Scientist: The target is a Rho termination factor N-terminal domain-containing protein from a marine sediment metagenome.

Target sequence: MIFYTNTPCLAVNSKKANKTIARFDKDGKFETHNPVIIAKMKQHFRNDGIDFKSLSYWDLKKMAEEKGIETHKIKQADLIKALEEGER

Starting minibinder: QELTEKDLDELYFISTNEKGNEFKLELEGKDPKSKYYPLYRKKKGGKTFELVQKKIPPGSKAKSKYPPNSDEVIEYNQKIIDKYFPKVQQ

The predicted pose of the binder on its target:
Amino acid sequence: MIFYTNTPCLAVNSKKANKTIARFDKDGKFETHNPVIIAKMKQHFRNDGIDFKSLSYWDLKKMAEEKGIETHKIKQADLIKALEEGER
Amino acid sequence: QELTEKDLDELYFISTNEKGNEFKLELEGKDPKSKYYPLYRKKKGGKTFELVQKKIPPGSKAKSKYPPNSDEVIEYNQKIIDKYFPKVQQ
């Protein structure tokens, strides 16, 4: 998942861990596949993640099928959960 | 080294401007009742962060009940960063 800021080279640090957990590049971009970092960074920064809650059931089903996720008789909420998990 | 959820506590943003001054913005402070973000600055050659702005307001005087990951929270955080930190040149 790619996160965006308007500040070049912004660092996100944890005082508790005494370490940098994310560093944006000179273009204000930061990419990670770590689900723990993703969950936290989504609270603070714009990102390229899809808002699956805004999509129709049919759009969600189509996207899940393209990713090889089983969609037969699956509920919309479970489709959203599966698609959000696969975005990591 | 793998990060844990506890490693993501007490986050702050830090950046250095062209004059060499470091700015630190704490967005998850130790006071869960505070809605304000403290902004600190360490001058070039200095050894301590000094509080520059203790009451960075939420930008809205309405309720402070924005959900996590809401566009309102993200936009507010970006406005604070934009005000005190250097911007990406367009």
């Amino acid at each position: 998942m790619i996160f965006y800021t308007n500040t070049p080279c912004l660092a996100v640090n944890s005082k508790k861990a005494n370490k940098t957990i994310a560093r944006f590049d000179k273009d204000g971009k930061f990419e990670t596949h770590n689900p723990v970092i993703i969950a936290k960074m989504k609270q603070h920064f714009r990102n390229d993640g899809i808002d699956f809650k805004s999509l129709s059931y049919w759009d969600l089903k189509k996207m899940a099928e393209e990713k090889g996720i089983e969609t037969h008789k699956i509920k919309q909420a479970d489709l959203i959960k599966a698609l959000e998990e696969g975005e990591r | 080294q793998e990060l844990t959820e506890k490693d993501l506590d007490e986050l702050y943003f830090i950046s250095t401007n062209e004059k060499g001054n470091e700015f630190k913005l704490e967005l998850e402070g130790k006071d869960p009742k505070s809605k304000y973000y403290p902004l600190y600055r360490k001058k070039k050659g200095g050894k301590t962060f000094e509080l520059v702005q203790k009451k960075i307001p939420p930008g809205s005087k309405a309720k402070s009940k924005y959900p996590p990951n809401s566009d309102e929270v993200i936009e507010y955080n970006q406005k604070i960063i934009d005000k005190y930190f250097p911007k990406v040149q367009q």

Colleague: All structures and outcomes here are computed predictions, with no binding measurements behind them.

Scientist: The binder's L8, in helix 1, rests on target I21, V36 and K40, and its I74, in helix 3, on target H44 and F45. Is it improved by L8→R with I74→V?

Colleague: It appears not; predicted binding hardly changes, so we keep the starting design. R8 only grazes target K40 and Q43, while V74 meets Q43, F45 and R46. New contacts, including a backbone hydrogen bond from binder T4 to target K40, may offset the losses.

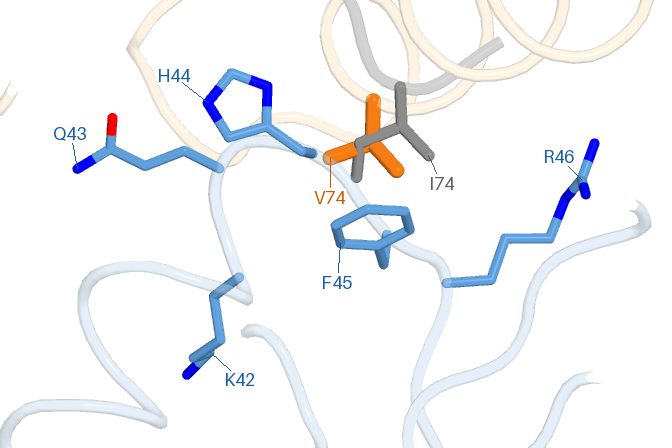
I74→V beside target Q43, H44, F45 and R46, with the old side chain gray, the new one orange and the target's residues blue. Throughout, dashed lines are the polar contacts of just the one model drawn; the description keeps to bonds found in a majority of the models.

Scientist: Binder L11, in strand 1, contacts target V12, S14, I21 and K40; I81, in helix 3, brushes target T5, T7, L10 and F45. Do L11→I and I81→R strengthen binding?

Colleague: Yes, predicted binding strengthens, making this the best design so far. I11 sits against target V12, N13, K40 and H44, and R81 against F45. Isoleucine's branched shape suits strands, which may help, but either replacement could be responsible.

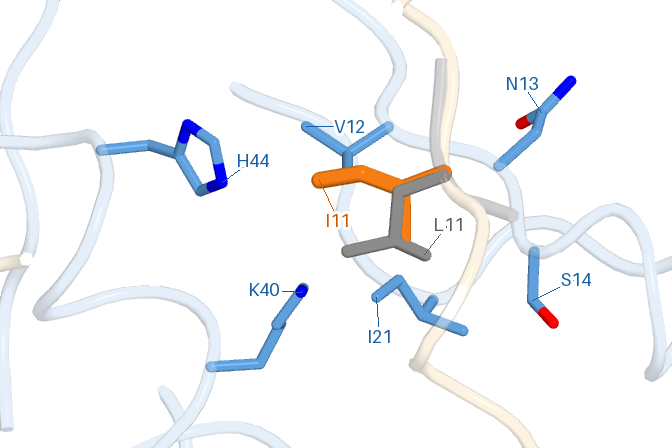
L11→I among target V12, N13, K40 and H44.

Scientist: Comment on D9→W with I11→W. In helix 1, binder D9 forms a salt bridge with target K16, and I11 has the contacts you just described.

Colleague: The pair strongly disfavours predicted binding. W9 lies against target K16 without the salt bridge, and W11 reaches I21 and M41. Tryptophan touches more, but may be too bulky here.

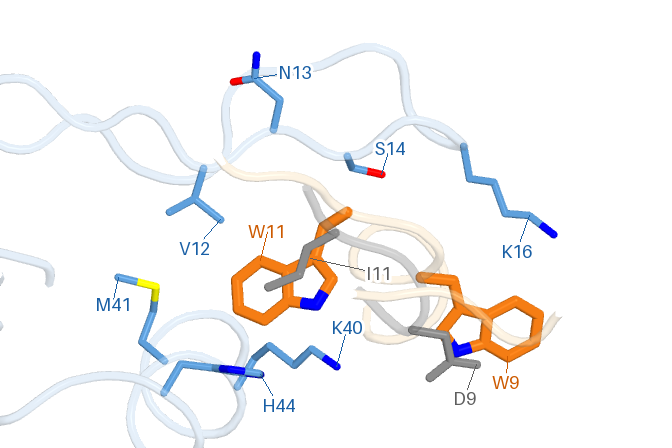
I11→W and D9→W near target V12, K16, K40 and M41.

Scientist: Is the binder improved by T4→I, L8→Y and N69→M? Loop residue T4 grazes target V36, L8 nestles against target I21, V36, I37 and K40, and loop residue N69 meets target K42 and Q43.

Colleague: It appears not; predicted binding is far worse. No reliable pose emerges, so crowding by the tyrosine ring is only a guess.

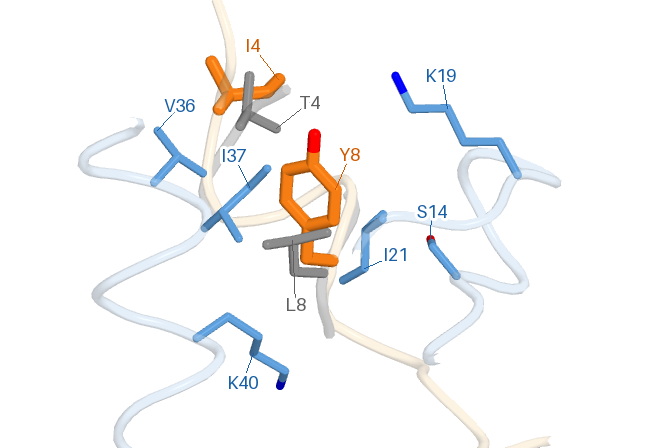
L8→Y and T4→I near target I21, V36, I37 and K40.

Scientist: Do D7→E, P57→E and Q78→E strengthen binding? Binder D7 has a backbone hydrogen bond with target S14, and P57, in a loop, has no lasting contact. Q78, in helix 3, hydrogen-bonds to target T5 and touches N6.

Colleague: Yes, the prediction is stronger, and all three enter the best design so far. E7 keeps its bond and E57 stays clear of the target. E78 retains its contacts, adding a hydrogen bond to target N6's backbone and a salt bridge with R46. That charge pairing is the likeliest contributor, though it isn't isolated.

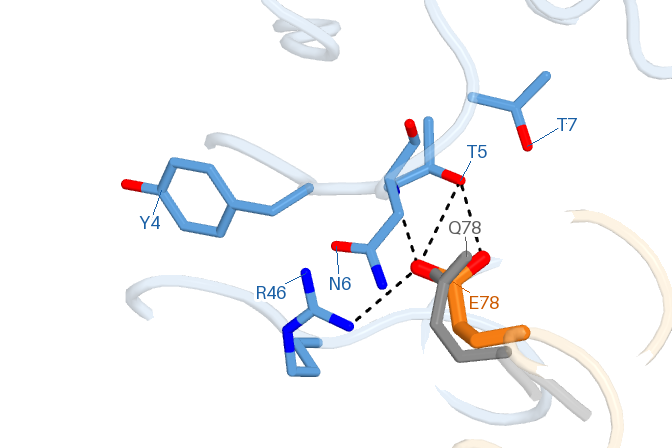
Q78→E beside target T5, N6 and R46.

Scientist: Comment on Y12→D with E78→H. Binder Y12, in strand 1, pairs backbones with target N13 and leans on N13 and K15; E78 holds target T5, N6 and R46.

Colleague: They disfavour predicted binding, and the pose shifts. D12 keeps its hydrogen bonds but no longer packs against target N13. H78 trades its partners for a hydrogen bond to target D27. Losing either the ring or the salt bridge could account for it.

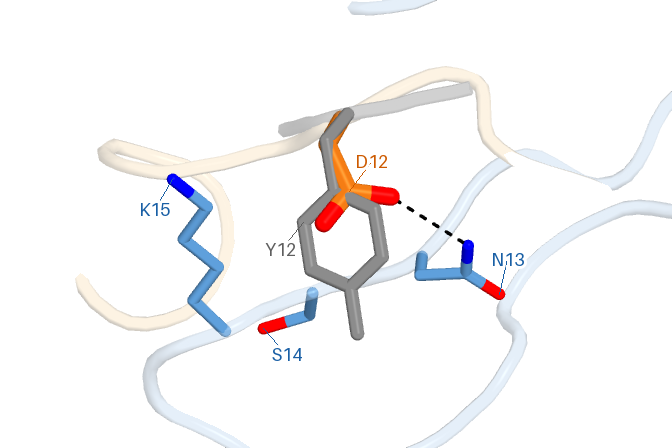
Y12→D beside target N13, S14 and K15.

Scientist: Is the binder improved by F13→H and E78→D? F13, in strand 1, covers target L10, V12 and F45, while E78 bridges to target R46.

Colleague: It appears not; predicted binding worsens sharply, with no trustworthy pose. Histidine may be too polar for that hydrophobic patch, and aspartate too short to match glutamate's reach.

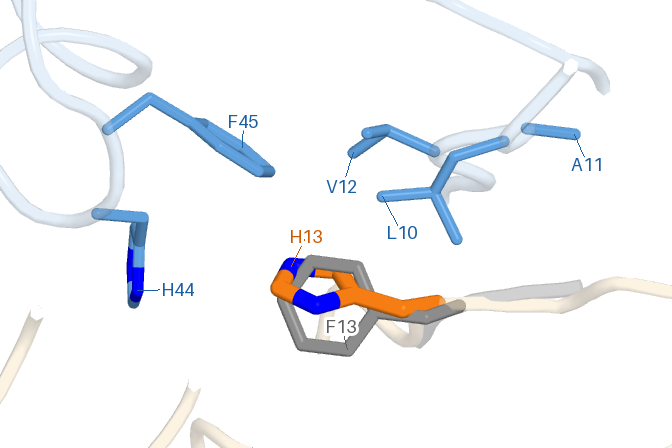
F13→H near target L10, V12 and F45.

Scientist: Do Q1→L, S15→T and E78→N strengthen binding? At the binder's tip, Q1 brushes target K19; S15, in strand 1, brushes target T7; and E78 ties into target T5, N6 and R46.

Colleague: No, predicted binding gets weaker. L1 and T15 settle against those same neighbours, but N78 only skims target H44 and R46. Being shorter and neutral, it probably cannot replace the glutamate's network.

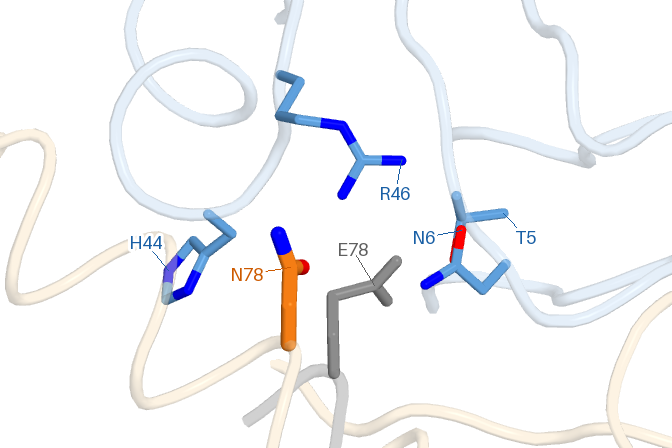
E78→N near target T5, N6, H44 and R46.

Scientist: Comment on D9→P with I11→K. Binder D9 pairs with target K16 and has a backbone bond to K40; I11 contacts target V12, N13, K40 and H44.

Colleague: They heavily disfavour predicted binding, leaving the pose uncertain. Proline could distort helix 1, and lysine would bring positive charge into a partly hydrophobic site beside target K40.

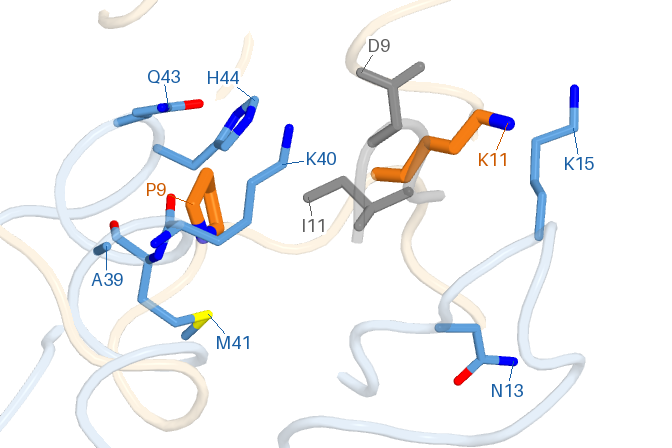
I11→K and D9→P, overlaid on the earlier design's pose, near target N13, K40 and H44.

Scientist: Is the binder improved by K30→P and R81→K? Loop residue K30 has no persistent contact, and R81 now rests on target L10.

Colleague: It appears not; predicted binding falls a long way. P30 grazes target K15 and K81 still meets L10, but binder E78 loses its salt bridge with target R46. Arginine might help position helix 3, or proline might strain the loop.

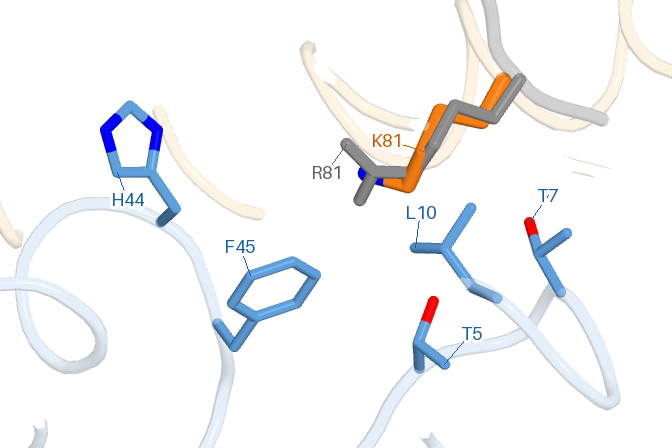
R81→K near target T7, L10 and F45.

Scientist: Do L8→M and N69→D strengthen binding? Binder L8 lies against target I21, V36, I37 and K40, and N69 against target Q43.

Colleague: No, predicted binding stays about the same, so neither is kept. Flexible, hydrophobic M8 reproduces leucine's contacts. D69 adds a salt bridge with target K53, without evident benefit.

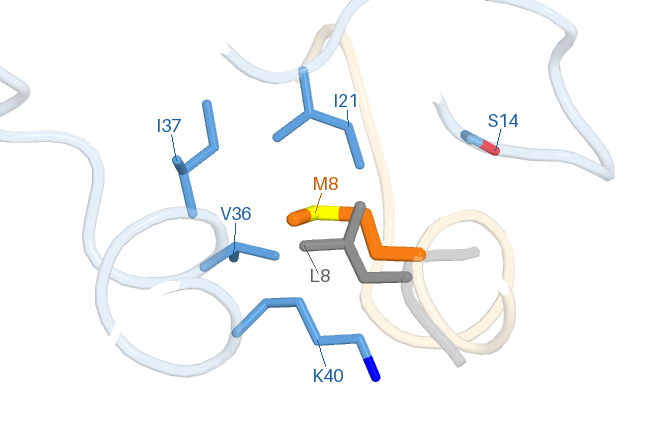
L8→M among target I21, V36, I37 and K40.

Scientist: Comment on E5→R with D9→K, both in helix 1. Binder E5 brushes target V36, while D9 has its salt bridge with target K16 and backbone bond to K40.

Colleague: They favour predicted binding and join the best design so far. R5 lightly touches target V36 and A39; K9 keeps the backbone bond and loses the salt bridge. That bridge seems dispensable, but the contacts don't explain the gain.

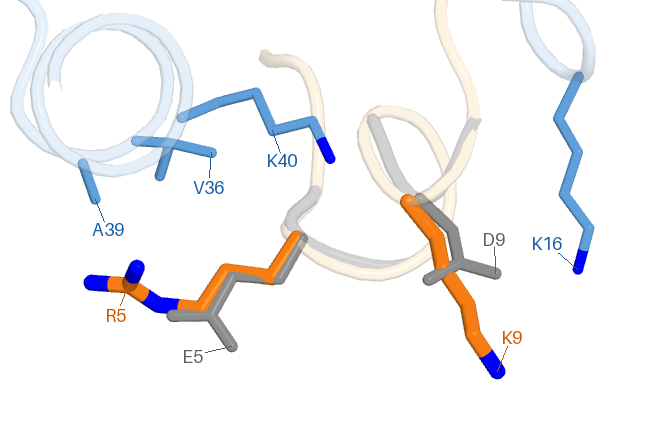
D9→K and E5→R near target K16, V36, A39 and K40.

Scientist: Is the binder improved by K6→S, N69→Y and I74→K? K6, in helix 1, grazes target K16, N69 touches target Q43, and I74 sits on target Q43, H44 and F45.

Colleague: It appears not; predicted binding is much weaker. S6 hydrogen-bonds to target K16, Y69 stays on Q43, and K74 bonds to K42's backbone. Binder E28 stops packing against target H44. A charge beside target F45 may be costly despite the new bonds.

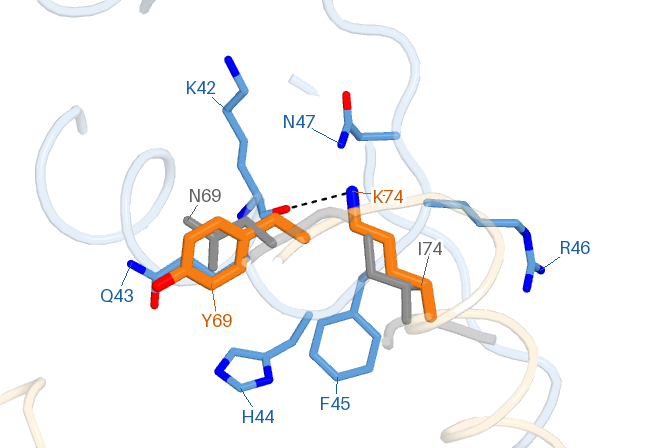
I74→K and N69→Y near target K42, Q43, H44 and F45.

Scientist: Do T4→L and R81→T strengthen binding? Binder T4 skims target V36, and R81 leans on target L10.

Colleague: No, predicted binding drops steeply. L4 gains packing against target V36 and I37, but binder L3 leaves target K19 and I21. T81 only grazes target T7. Leucine may displace its neighbour, and threonine may lack the reach.

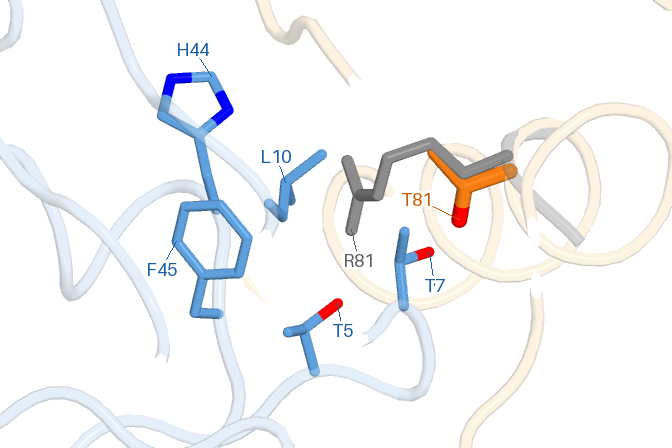
R81→T near target T7, L10 and F45.

Scientist: Comment on L8→F, K30→Y and N69→R. Binder L8 sits by target I21, V36, I37 and K40, K30 lies near the like-charged target K15, and N69 touches target Q43.

Colleague: They strongly disfavour predicted binding, and no dependable pose appears. Both designs with a ring at binder position 8 fare this way, suggesting limited room, though both also replace N69.

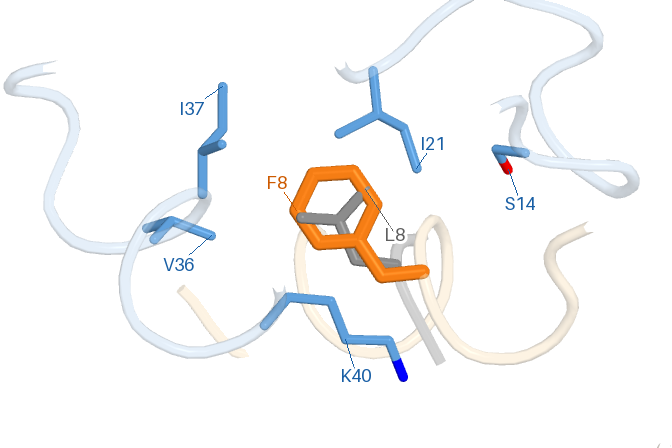
L8→F near target I21, V36, I37 and K40.

Scientist: Is the binder improved by E7→K and Y12→E? E7 bonds through its backbone to target S14, and Y12 hydrogen-bonds to target N13 and lies along K15.

Colleague: It appears not; predicted binding worsens greatly. K7 keeps its bond and adds contact with target A17. E12 keeps the backbone pairing but loses the additional hydrogen bond to target N13. As with aspartate, an acid near target K15 seems a poor substitute for tyrosine, though K7 may contribute.

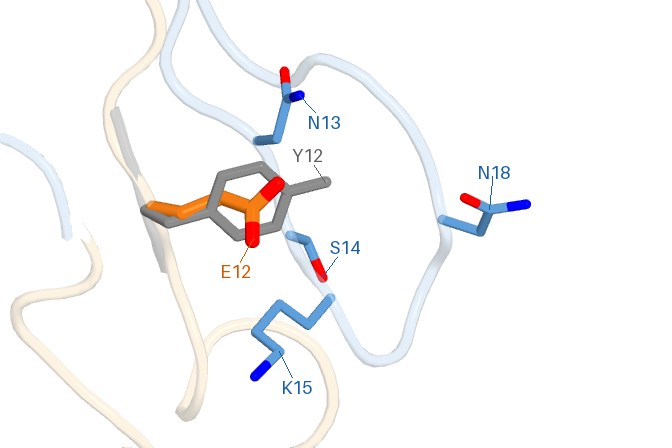
Y12→E beside target N13, K15 and N18.

Scientist: Do E10→K and I74→F strengthen binding? Binder E10, just before strand 1, pairs backbones with target K15 and packs against it; I74 contacts target Q43, H44 and F45.

Colleague: No, predicted binding gets far weaker. K10 retains only the backbone pairing, perhaps repelled by target K15. F74 spreads toward target K42 and R46, while binder D82 loses its bond to target N6, so the ring may nudge helix 3 aside.

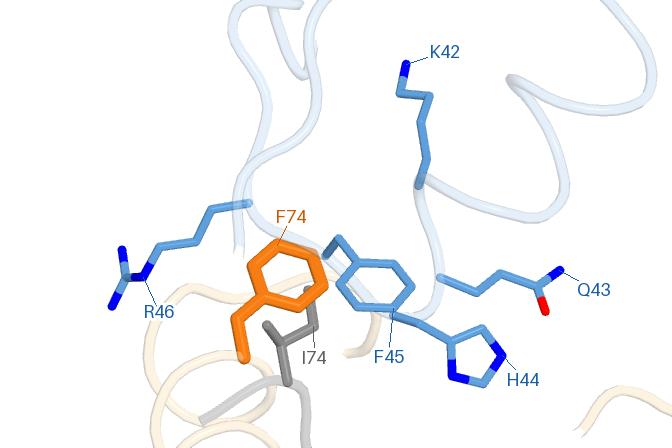
I74→F among target K42, H44, F45 and R46.

Scientist: Comment on E10→D with E28→G. Binder E10 lies against target K15; loop residue E28 forms a salt bridge with target K40 and a hydrogen bond with H44.

Colleague: They disfavour predicted binding by a wide margin. D10 preserves its contacts, whereas G28 makes no stable ones. Removing the glutamate at 28 is the likelier cause, and glycine may also loosen the loop.

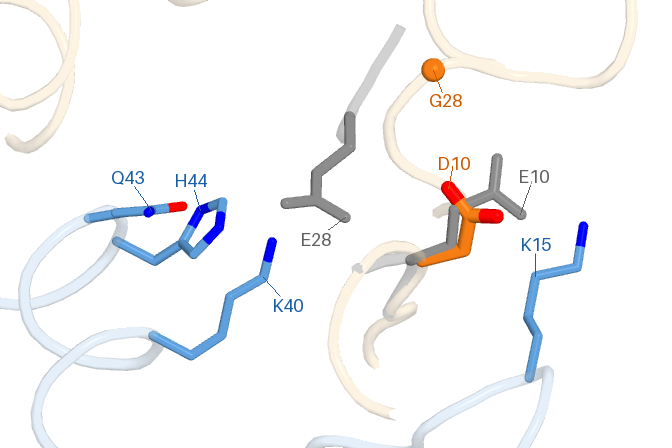
E10→D and E28→G near target K15, K40 and H44.

Scientist: Which design comes out best overall?

Colleague: The one carrying E5→R, D7→E, D9→K, L11→I, P57→E, Q78→E and I81→R. It is predicted to bind far better than the start, with a confidently modelled interface.

Its sequence: QELTRKELKEIYFISTNEKGNEFKLELEGKDPKSKYYPLYRKKKGGKTFELVQKKIEPGSKAKSKYPPNSDEVIEYNEKIRDKYFPKVQQ

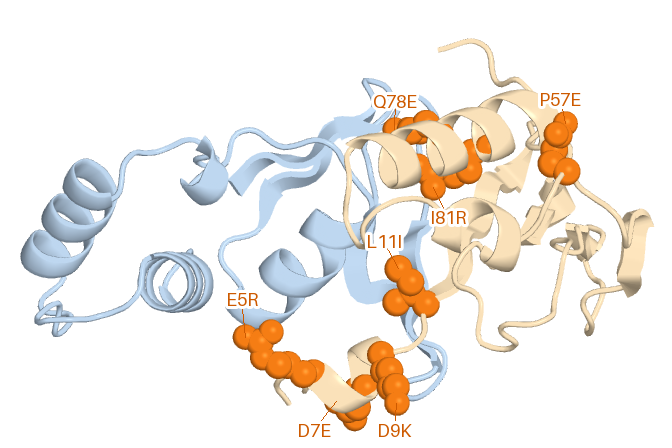
The whole final complex, with the target pale blue, the binder pale orange and side chains that differ from the start as orange spheres.

Scientist: What does this target want from a binder?

Colleague: The predictions favour a strand, around binder positions 10 to 14, pairing with the backbone of target A11, N13 and K15. It carries isoleucine at 11, tyrosine at 12 and phenylalanine at 13, the last covering target L10, V12 and F45. Leucine or methionine suits binder position 8, with arginine tolerated; isoleucine or valine suits 74, and arginine 81. Glutamates at binder 28 and 78 complement target K40 and R46.

Since replacements always come in groups, individual effects remain inferences. Still, the predictions argue against rings at binder positions 8, 11 and 74, lysine at 11 or 74, acids at 12, and giving up either of those glutamates.